# Fitting an antibody to an acidic face of biotin carboxyl carrier protein

A surface crowded with carboxylates is awkward to bind, because each acid that a binder covers gives up water and needs something in return. This site on the biotin carboxyl carrier protein of acetyl-CoA carboxylase, from Actinomycetes, mixes such acids with a few nonpolar side chains.

Target sequence: MATHEISTPLPGIFYRSPGPGKPPYVSEGDHVDAGQAIGLVEIMKQFSEVKSDVAGVIDEFVVDDLGEVDPGTVIAILTEDQ

Starting antibody Fv: VH: QVQLQESGPGLVKPSETLSLTCTVSGFSISDSSLHWVRQAPGKGLEWLGVIYPKGRTNYNTPFTSRLTISVDTSKNQFSLKLSSVTAADTAVYYCARKENPGMDHWGQGTLVTVSS VL: EIVLTQSPDFQSVTPKEKVTITCRASQSISLSLHWYQQKPDQSPKLLIKHIKTLVSGIPSRFSGSGSGTDFTLTINSLEAEDAATYYCQQKSNLIYTFGQGTKLEIK

Folding the sequences together gives this model.
Amino acid sequence: MATHEISTPLPGIFYRSPGPGKPPYVSEGDHVDAGQAIGLVEIMKQFSEVKSDVAGVIDEFVVDDLGEVDPGTVIAILTEDQ
Amino acid sequence: QVQLQESGPGLVKPSETLSLTCTVSGFSISDSSLHWVRQAPGKGLEWLGVIYPKGRTNYNTPFTSRLTISVDTSKNQFSLKLSSVTAADTAVYYCARKENPGMDHWGQGTLVTVSS
Amino acid sequence: EIVLTQSPDFQSVTPKEKVTITCRASQSISLSLHWYQQKPDQSPKLLIKHIKTLVSGIPSRFSGSGSGTDFTLTINSLEAEDAATYYCQQKSNLIYTFGQGTKLEIK
Repeated sequence: MATHEISTPLPGIFYRSPGPGKPPYVSEGDHVDAGQAIGLVEIMKQFSEVKSDVAGVIDEFVVDDLGEVDPGTVIAILTEDQ
Repeated sequence: QVQLQESGPGLVKPSETLSLTCTVSGFSISDSSLHWVRQAPGKGLEWLGVIYPKGRTNYNTPFTSRLTISVDTSKNQFSLKLSSVTAADTAVYYCARKENPGMDHWGQGTLVTVSS
Repeated sequence: EIVLTQSPDFQSVTPKEKVTITCRASQSISLSLHWYQQKPDQSPKLLIKHIKTLVSGIPSRFSGSGSGTDFTLTINSLEAEDAATYYCQQKSNLIYTFGQGTKLEIK
């Protein structure tokens, strides 16, 4: 199994949940599919899902909820499925 | 105020089951990963396992056959059971919370001695 | 199974000196490298997360750096209260491992 980093191409504010009071998209220890949303980035009132490009398990989130991100910021670290 | 406190017997006989409880306060037990870490006298830290917010567990490889971590939400507690103990299991046992990266809050630790 | 090897195992240091502790991983790791301080008879305390991010409330004399397999904790001007054992920790493949520890003594 290989370590994989998910990065954002967009700057902005990172959200763990799709809305206030909603549960997070995923949590540490959860399995995700390729294409599955793991969070949200807001820039200039536009929202973009952060998606995993691989199937795997979430090891850690690097950016906290409401954290500021720049292009290329690593959002999460995964253990990729084989 | 986040607090964690370990409790349980300080002496366990060989071949028996070591059983510890961590009582938590100041956070929702369902929002954090909850960990057990131990430290043999004079030695370094050894991670034992975790229970995640949704109840899934993951154990360090040497302990997969002997370790059980569980949660009792009605008591704000999570627990450790380690079966078939030997003198090598003598250690200070810590419970810890991981809400952010890294284990950001730890209990005080409780010494468990395995001896006849 | 990733092994973290710290260096040195022990160091006697003088207050106000710069102290550097290294942590070497047996395989390349990502950003999940964290540093803990453990004072005698106390539980561990998280100092630095994700290689270089200082935890709230930790003095700015502590810093972290590194990538790949080589990581460093630096204390720029040591204070007497920094006498402790320091551990690096990593997470990969859902398994946590600690380095063996580096003990700093004042004097």

H: and L: mark the binder's heavy and light chains, and residues without a prefix belong to the target. Numbering is sequential along each chain. All structures and outcomes here are model predictions, untested by experiment.

## CDR-L3 and the heavy-chain loops

Problem: H:Lys54 forms a salt bridge with Asp30, while L:Leu94 rests on Val57 and Asp59 and makes a backbone hydrogen bond to the latter. Is H:K54N + L:L94G a predicted gain, loss or wash?

Solution: A wash, so the starting design stays. H:Asn54 hydrogen-bonds to Asp30 and the Gly29 backbone, and L:Gly94 only grazes the target. A new bond from L:Tyr96 to Glu28 may help offset the lost packing.

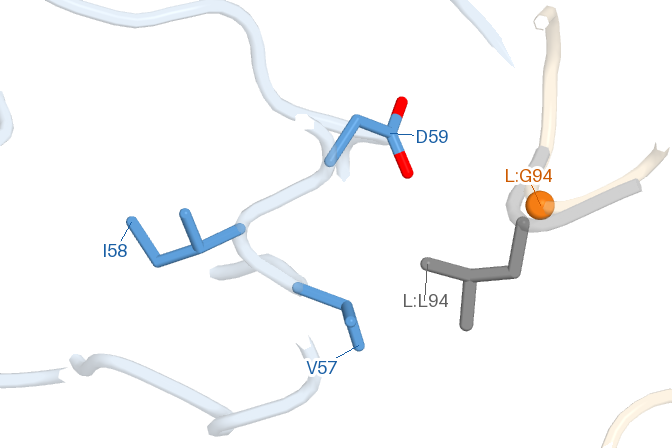
L:L94G, with the old side chain gray, the new residue orange, and target Val57, Ile58 and Asp59 blue. Each close-up shows one of several predicted models, with close polar atoms joined by dashes; only those that persist from model to model count as bonds in the text.

Problem: L:Asn93 lies against Thr79 and makes a backbone hydrogen bond to it. Does L:N93F bring stronger binding than the starting design?

Solution: Yes, stronger binding is predicted, and the change is kept. L:Phe93 settles onto Met1 and Ala2. Covering these nonpolar residues with a ring is probably worth more than the lost bond.

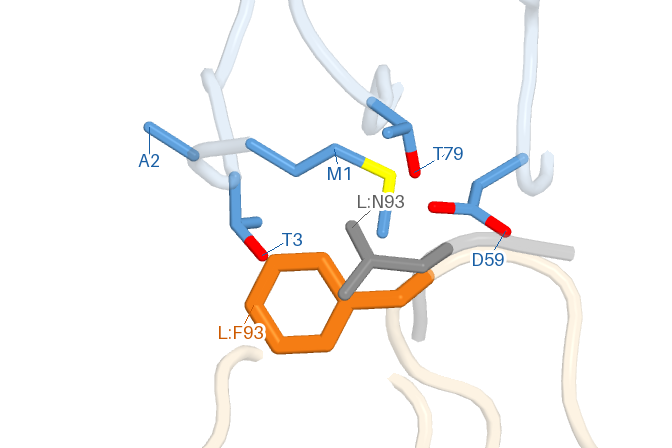
L:N93F with target Met1, Ala2, Thr3 and Thr79.

## CDR-L1 and its surroundings

Problem: H:Pro101 brushes Asp64, and L:Ser32 hydrogen-bonds to Glu60. Does H:P101G + L:S32I bind more tightly than the best design so far?

Solution: Yes, modelled binding is tighter, and both changes carry forward. L:Ile32 presses against Glu60 and Ile77, while H:Gly101 skims Glu60 and Phe61. Added packing is a plausible cause, but a more flexible heavy-chain loop could also contribute.

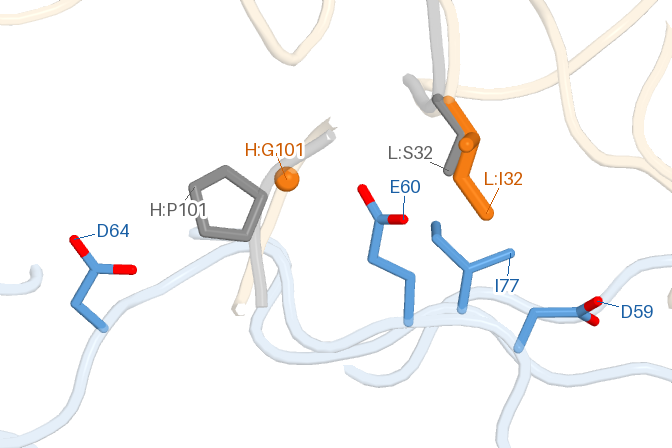
L:S32I and H:P101G with target Asp59, Glu60, Asp64 and Ile77.

Problem: L:Leu31 sits among Val62, Val74 and Ile77. By the best estimate, does L:L31N strengthen, weaken or preserve binding?

Solution: It greatly weakens predicted binding and is dropped. L:Asn31 finds no lasting contact, and the bonds from L:Ser30 to Glu5 and L:Leu94 to Asp59 disappear. Asparagine is close to leucine in size, so the likely trouble is a polar amide facing a hydrophobic patch.

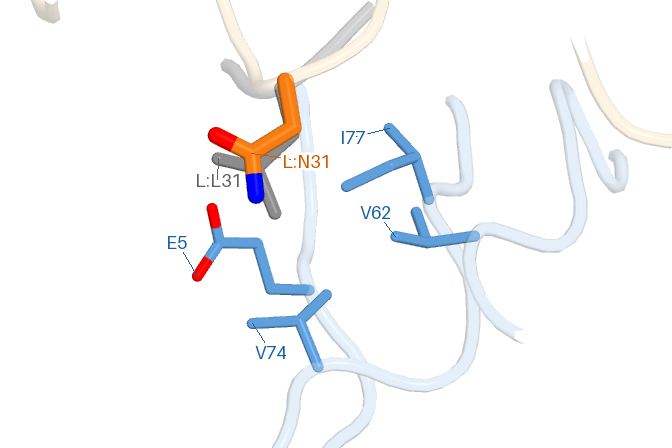
L:L31N with target Glu5, Val62, Val74 and Ile77.

Problem: L:Ile32 contacts Glu60 and Ile77, and L:Phe93 covers Met1 and Ala2. Is L:I32R + L:F93N likely to gain or lose affinity?

Solution: It is expected to lose a great deal, so neither change stays. L:Arg32 keeps its packing, pairs with Asp59 and bonds to Thr3, but L:Asn93 scarcely reaches Met1. Undoing the earlier phenylalanine gain probably explains part of the loss, and the arginine's share is unknown.

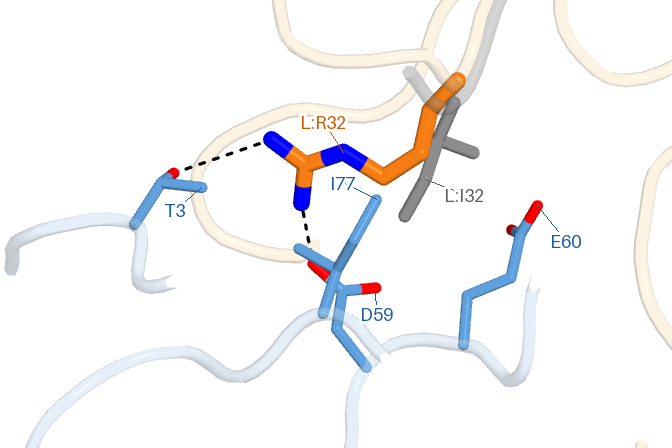
L:I32R with target Thr3, Asp59, Glu60 and Ile77.

Problem: H:Tyr52 lies over Glu28 and Gly29, and L:Leu31 occupies the hydrophobic patch. What is the expected outcome of H:Y52W + L:L31D?

Solution: Probably much diminished binding, and the variant is set aside. H:Trp52 keeps the tyrosine's contacts, whereas L:Asp31 gives up the patch and brings a negative charge near Glu5. Repulsion and lost packing are the likelier causes, though the tryptophan is not tested alone.

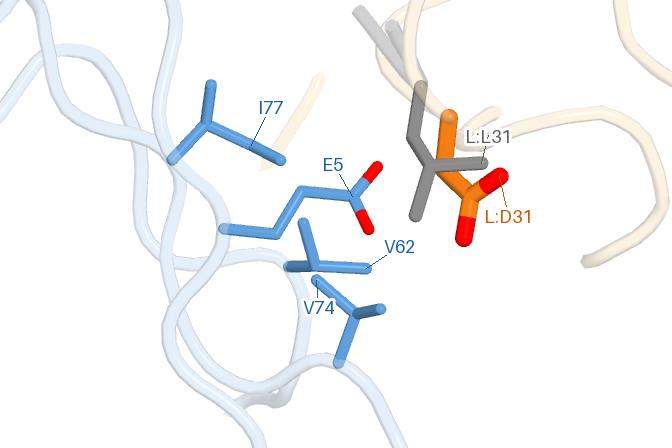
L:L31D with target Glu5, Val62, Val74 and Ile77.

## Around Glu28, Asp59 and Asp64

Problem: H:Tyr52 covers Glu28 and Gly29, while H:Asn100 bonds to Arg16 and leans on Asp64. Is H:Y52N + H:N100K a gain, loss or wash?

Solution: A predicted wash, and the best design so far stands. H:Asn52 hydrogen-bonds to Asp30 and the Glu28 backbone, perhaps making up for the ring. H:Lys100 loses the Arg16 bond and touches Asp64 without forming a salt bridge.

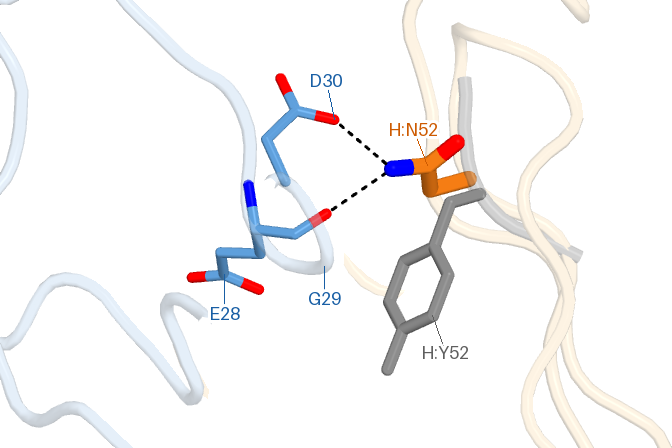
H:Y52N with target Glu28, Gly29 and Asp30.

Problem: H:Lys98 forms salt bridges with Glu28 and Glu60, and L:Lys91 lies along Asp59, bonding to its backbone. Does H:K98S + L:K91S bring stronger binding?

Solution: No, predicted binding weakens sharply, and both lysines stay. The variant cannot be placed reliably on the target, so its contacts are unknown. Removing two positive charges from beside clustered acids is a plausible cause.

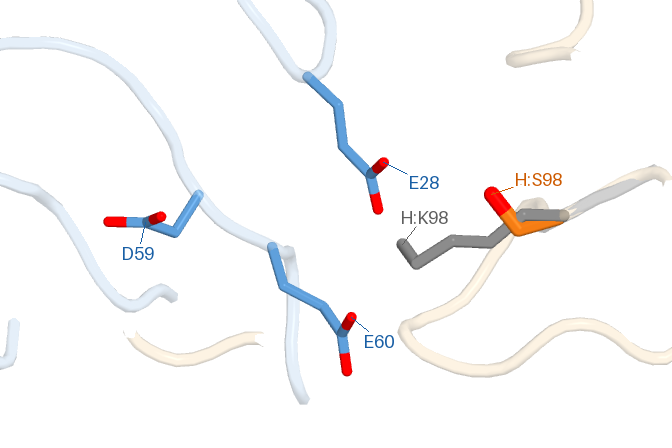
H:K98S, overlaid on the earlier design's pose, with target Glu28, Asp59 and Glu60.

Problem: L:Leu31 meets Val62, Val74 and Ile77, and L:Lys91 bonds to the Asp59 backbone. Does L:L31I + L:K91L bind more tightly than the best design so far?

Solution: No, computed binding is essentially unchanged, and the pair is not adopted. L:Ile31 covers the same patch. L:Leu91 still rests on Asp59, whose backbone now bonds to H:Lys98. This suggests that a similar aliphatic residue serves at L:31 and that the charge at L:91 is dispensable.

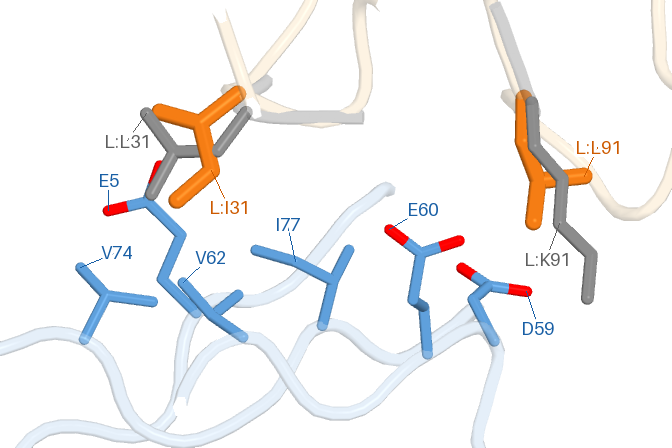
L:L31I and L:K91L with target Asp59, Glu60, Val62, Val74 and Ile77.

Problem: H:Glu99 makes only glancing contact with Glu28. Would H:E99L strengthen, weaken or preserve binding?

Solution: It preserves binding, by this prediction, and is not kept. H:Leu99 has no consistent target contact. Removing a negative charge apparently achieves little where the side chain hardly meets the acidic surface.

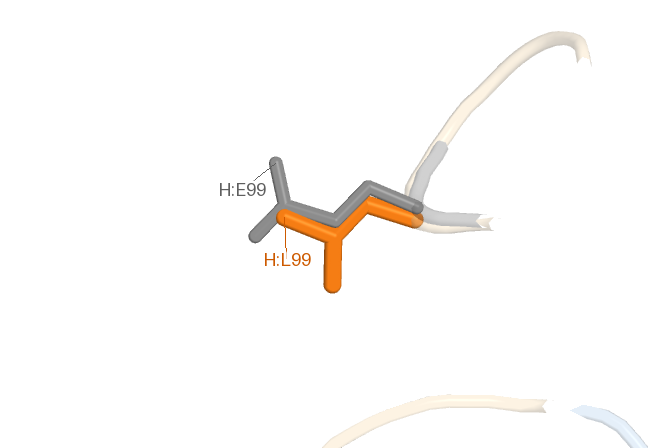
H:E99L, with no target residue close enough to be drawn.

## Hydrogen bonds to Glu5 and Glu60

Problem: H:Tyr52 rests on Glu28 and Gly29, while L:Ser30 bonds to Glu5 and touches Ile77. Is H:Y52R + L:S30H likely to gain or lose affinity?

Solution: It is predicted to lose affinity and is discarded. H:Arg52 bonds to the Glu28 backbone, L:His30 keeps the Glu5 bond and reaches Thr3, and new salt bridges form elsewhere. However, L:Leu31 loses Ile77 and L:His34 loses its bond to Glu60, which may outweigh those additions.

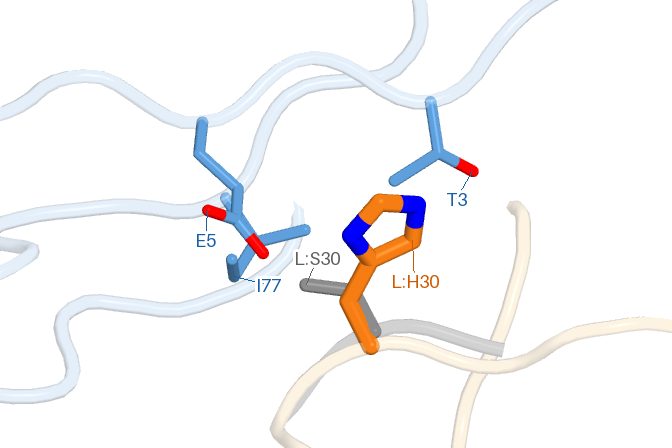
L:S30H with target Thr3, Glu5 and Ile77.

Problem: L:Ser30 contacts Glu5 and Ile77, while L:His50 bonds to Glu60 and lies against it and Val62. What is the expected outcome of L:S30T + L:H50I?

Solution: Probably far weaker binding, so neither change is retained. L:Thr30 touches Thr3 and Ile77 without bonding to Glu5, and L:Ile50 keeps only Val62. Glu60 gains a backbone bond from H:Gly101 but loses both histidine partners, and L:Leu31 slips off Val62 and Ile77. Either change could contribute to this disruption.

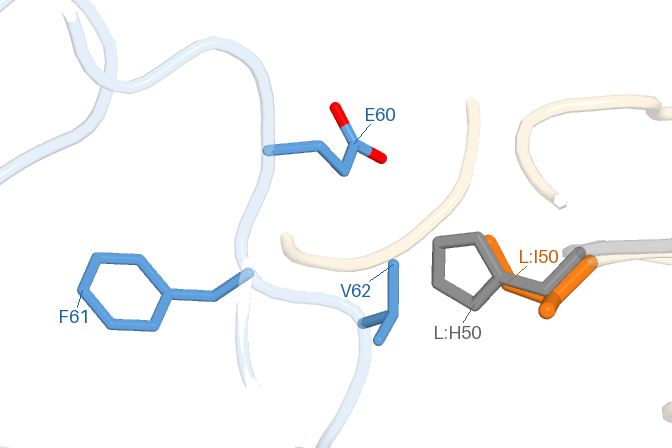
L:H50I with target Glu60, Phe61 and Val62.

## Along CDR-L3

Problem: L:Lys91 and L:Leu94 both hydrogen-bond to Asp59 and lie against it, and the leucine also touches Val57 and Thr79. Is L:K91G + L:L94G a gain, loss or wash?

Solution: A predicted gain, and both changes carry forward. The glycines make almost no contact, so their own interactions do not explain it. Elsewhere, L:Tyr96 bonds to Glu60, L:Phe93 reaches Thr79 and H:Asn100 bonds to Asp64. A less bulky, more pliable loop may let these residues settle better, although L:L94G brings no gain in its earlier pairing.

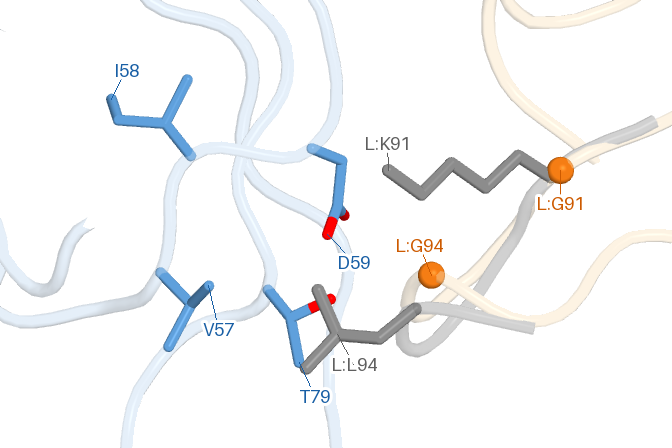
L:K91G and L:L94G with target Val57, Ile58, Asp59 and Thr79.

Problem: H:Tyr52 spans Glu28 and Gly29, and L:Tyr96 now bonds to Glu60. Does H:Y52A + L:Y96H bring stronger binding than the best design so far?

Solution: No, modelled binding weakens, and both tyrosines remain. H:Ala52 touches only Gly29, and L:His96 barely reaches Glu60. Some backbone bonds appear, but H:Ser33, H:Lys54 and H:Arg56 lose their polar links to the Glu28–Asp30 stretch. Both shorter side chains may share the cost.

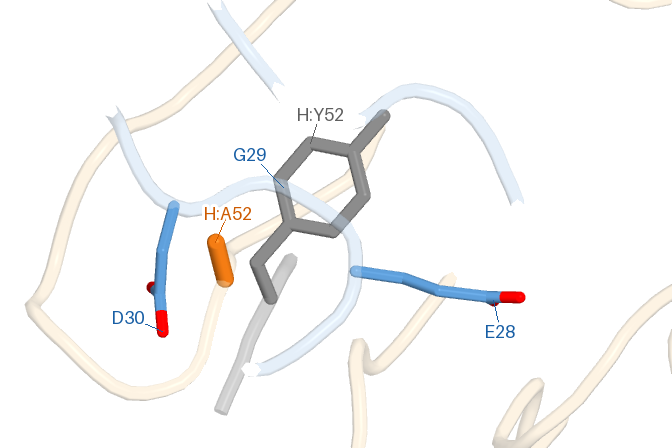
H:Y52A with target Glu28, Gly29 and Asp30.

Problem: L:Phe93 lies against Met1, Ala2 and Thr79. Does the L:F93W variant bind more tightly?

Solution: No, predicted binding is about the same, and phenylalanine stays. L:Trp93 contacts Met1 and Thr79 and bonds to Thr3 and the Met1 backbone, but leaves Ala2. The new bonds may merely replace ones made with water.

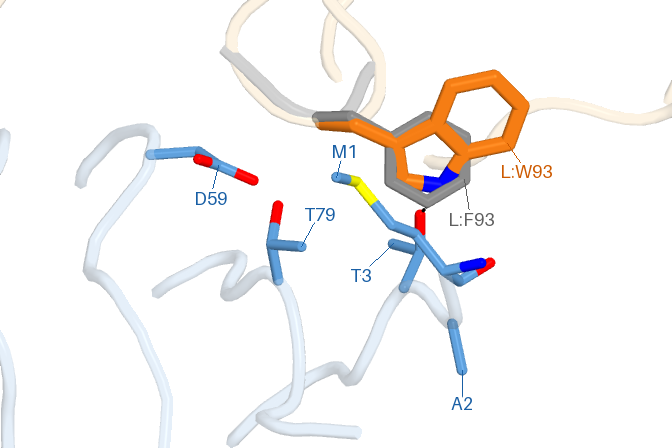
L:F93W with target Met1, Ala2, Thr3 and Thr79.

## The whole interface

The best design overall carries H:P101G + L:S32I + L:K91G + L:N93F + L:L94G. It is predicted to bind far better than the start, with a confidently modelled interface.

Final sequence: VH: QVQLQESGPGLVKPSETLSLTCTVSGFSISDSSLHWVRQAPGKGLEWLGVIYPKGRTNYNTPFTSRLTISVDTSKNQFSLKLSSVTAADTAVYYCARKENGGMDHWGQGTLVTVSS VL: EIVLTQSPDFQSVTPKEKVTITCRASQSISLILHWYQQKPDQSPKLLIKHIKTLVSGIPSRFSGSGSGTDFTLTINSLEAEDAATYYCQQGSFGIYTFGQGTKLEIK

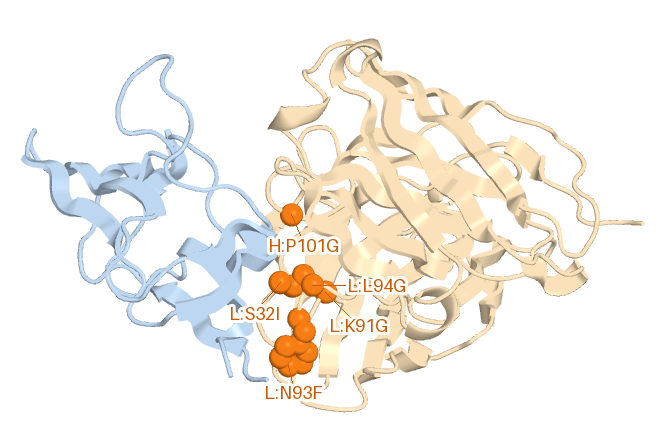
The final complex, with the target pale blue, the binder pale orange and side chains that differ from the start as orange spheres.

The predictions favor nonpolar packing alongside well-placed partners for the acids. Single changes give the clearest evidence for packing: an aliphatic side chain at L:31 on Val62, Val74 and Ile77, and an aromatic ring at L:93 by Met1. Paired changes support isoleucine at L:32 with glycine at H:101, and glycines at L:91 and L:94 together.

Among polar contacts, the models favor keeping H:Lys98 between Glu28 and Glu60, the hydrogen-bond donors L:His34, L:His50 and L:Tyr96 around Glu60, and L:Ser30 at Glu5, though no variant isolates these roles. At H:52, either tyrosine's packing or asparagine's hydrogen bonds appear workable.

The predictions argue against a polar or acidic residue at L:31 and against stripping Glu60 of its side-chain partners. They also give no reason to add positive charge simply because the target is acidic, since no variant with a new lysine or arginine improves computed binding.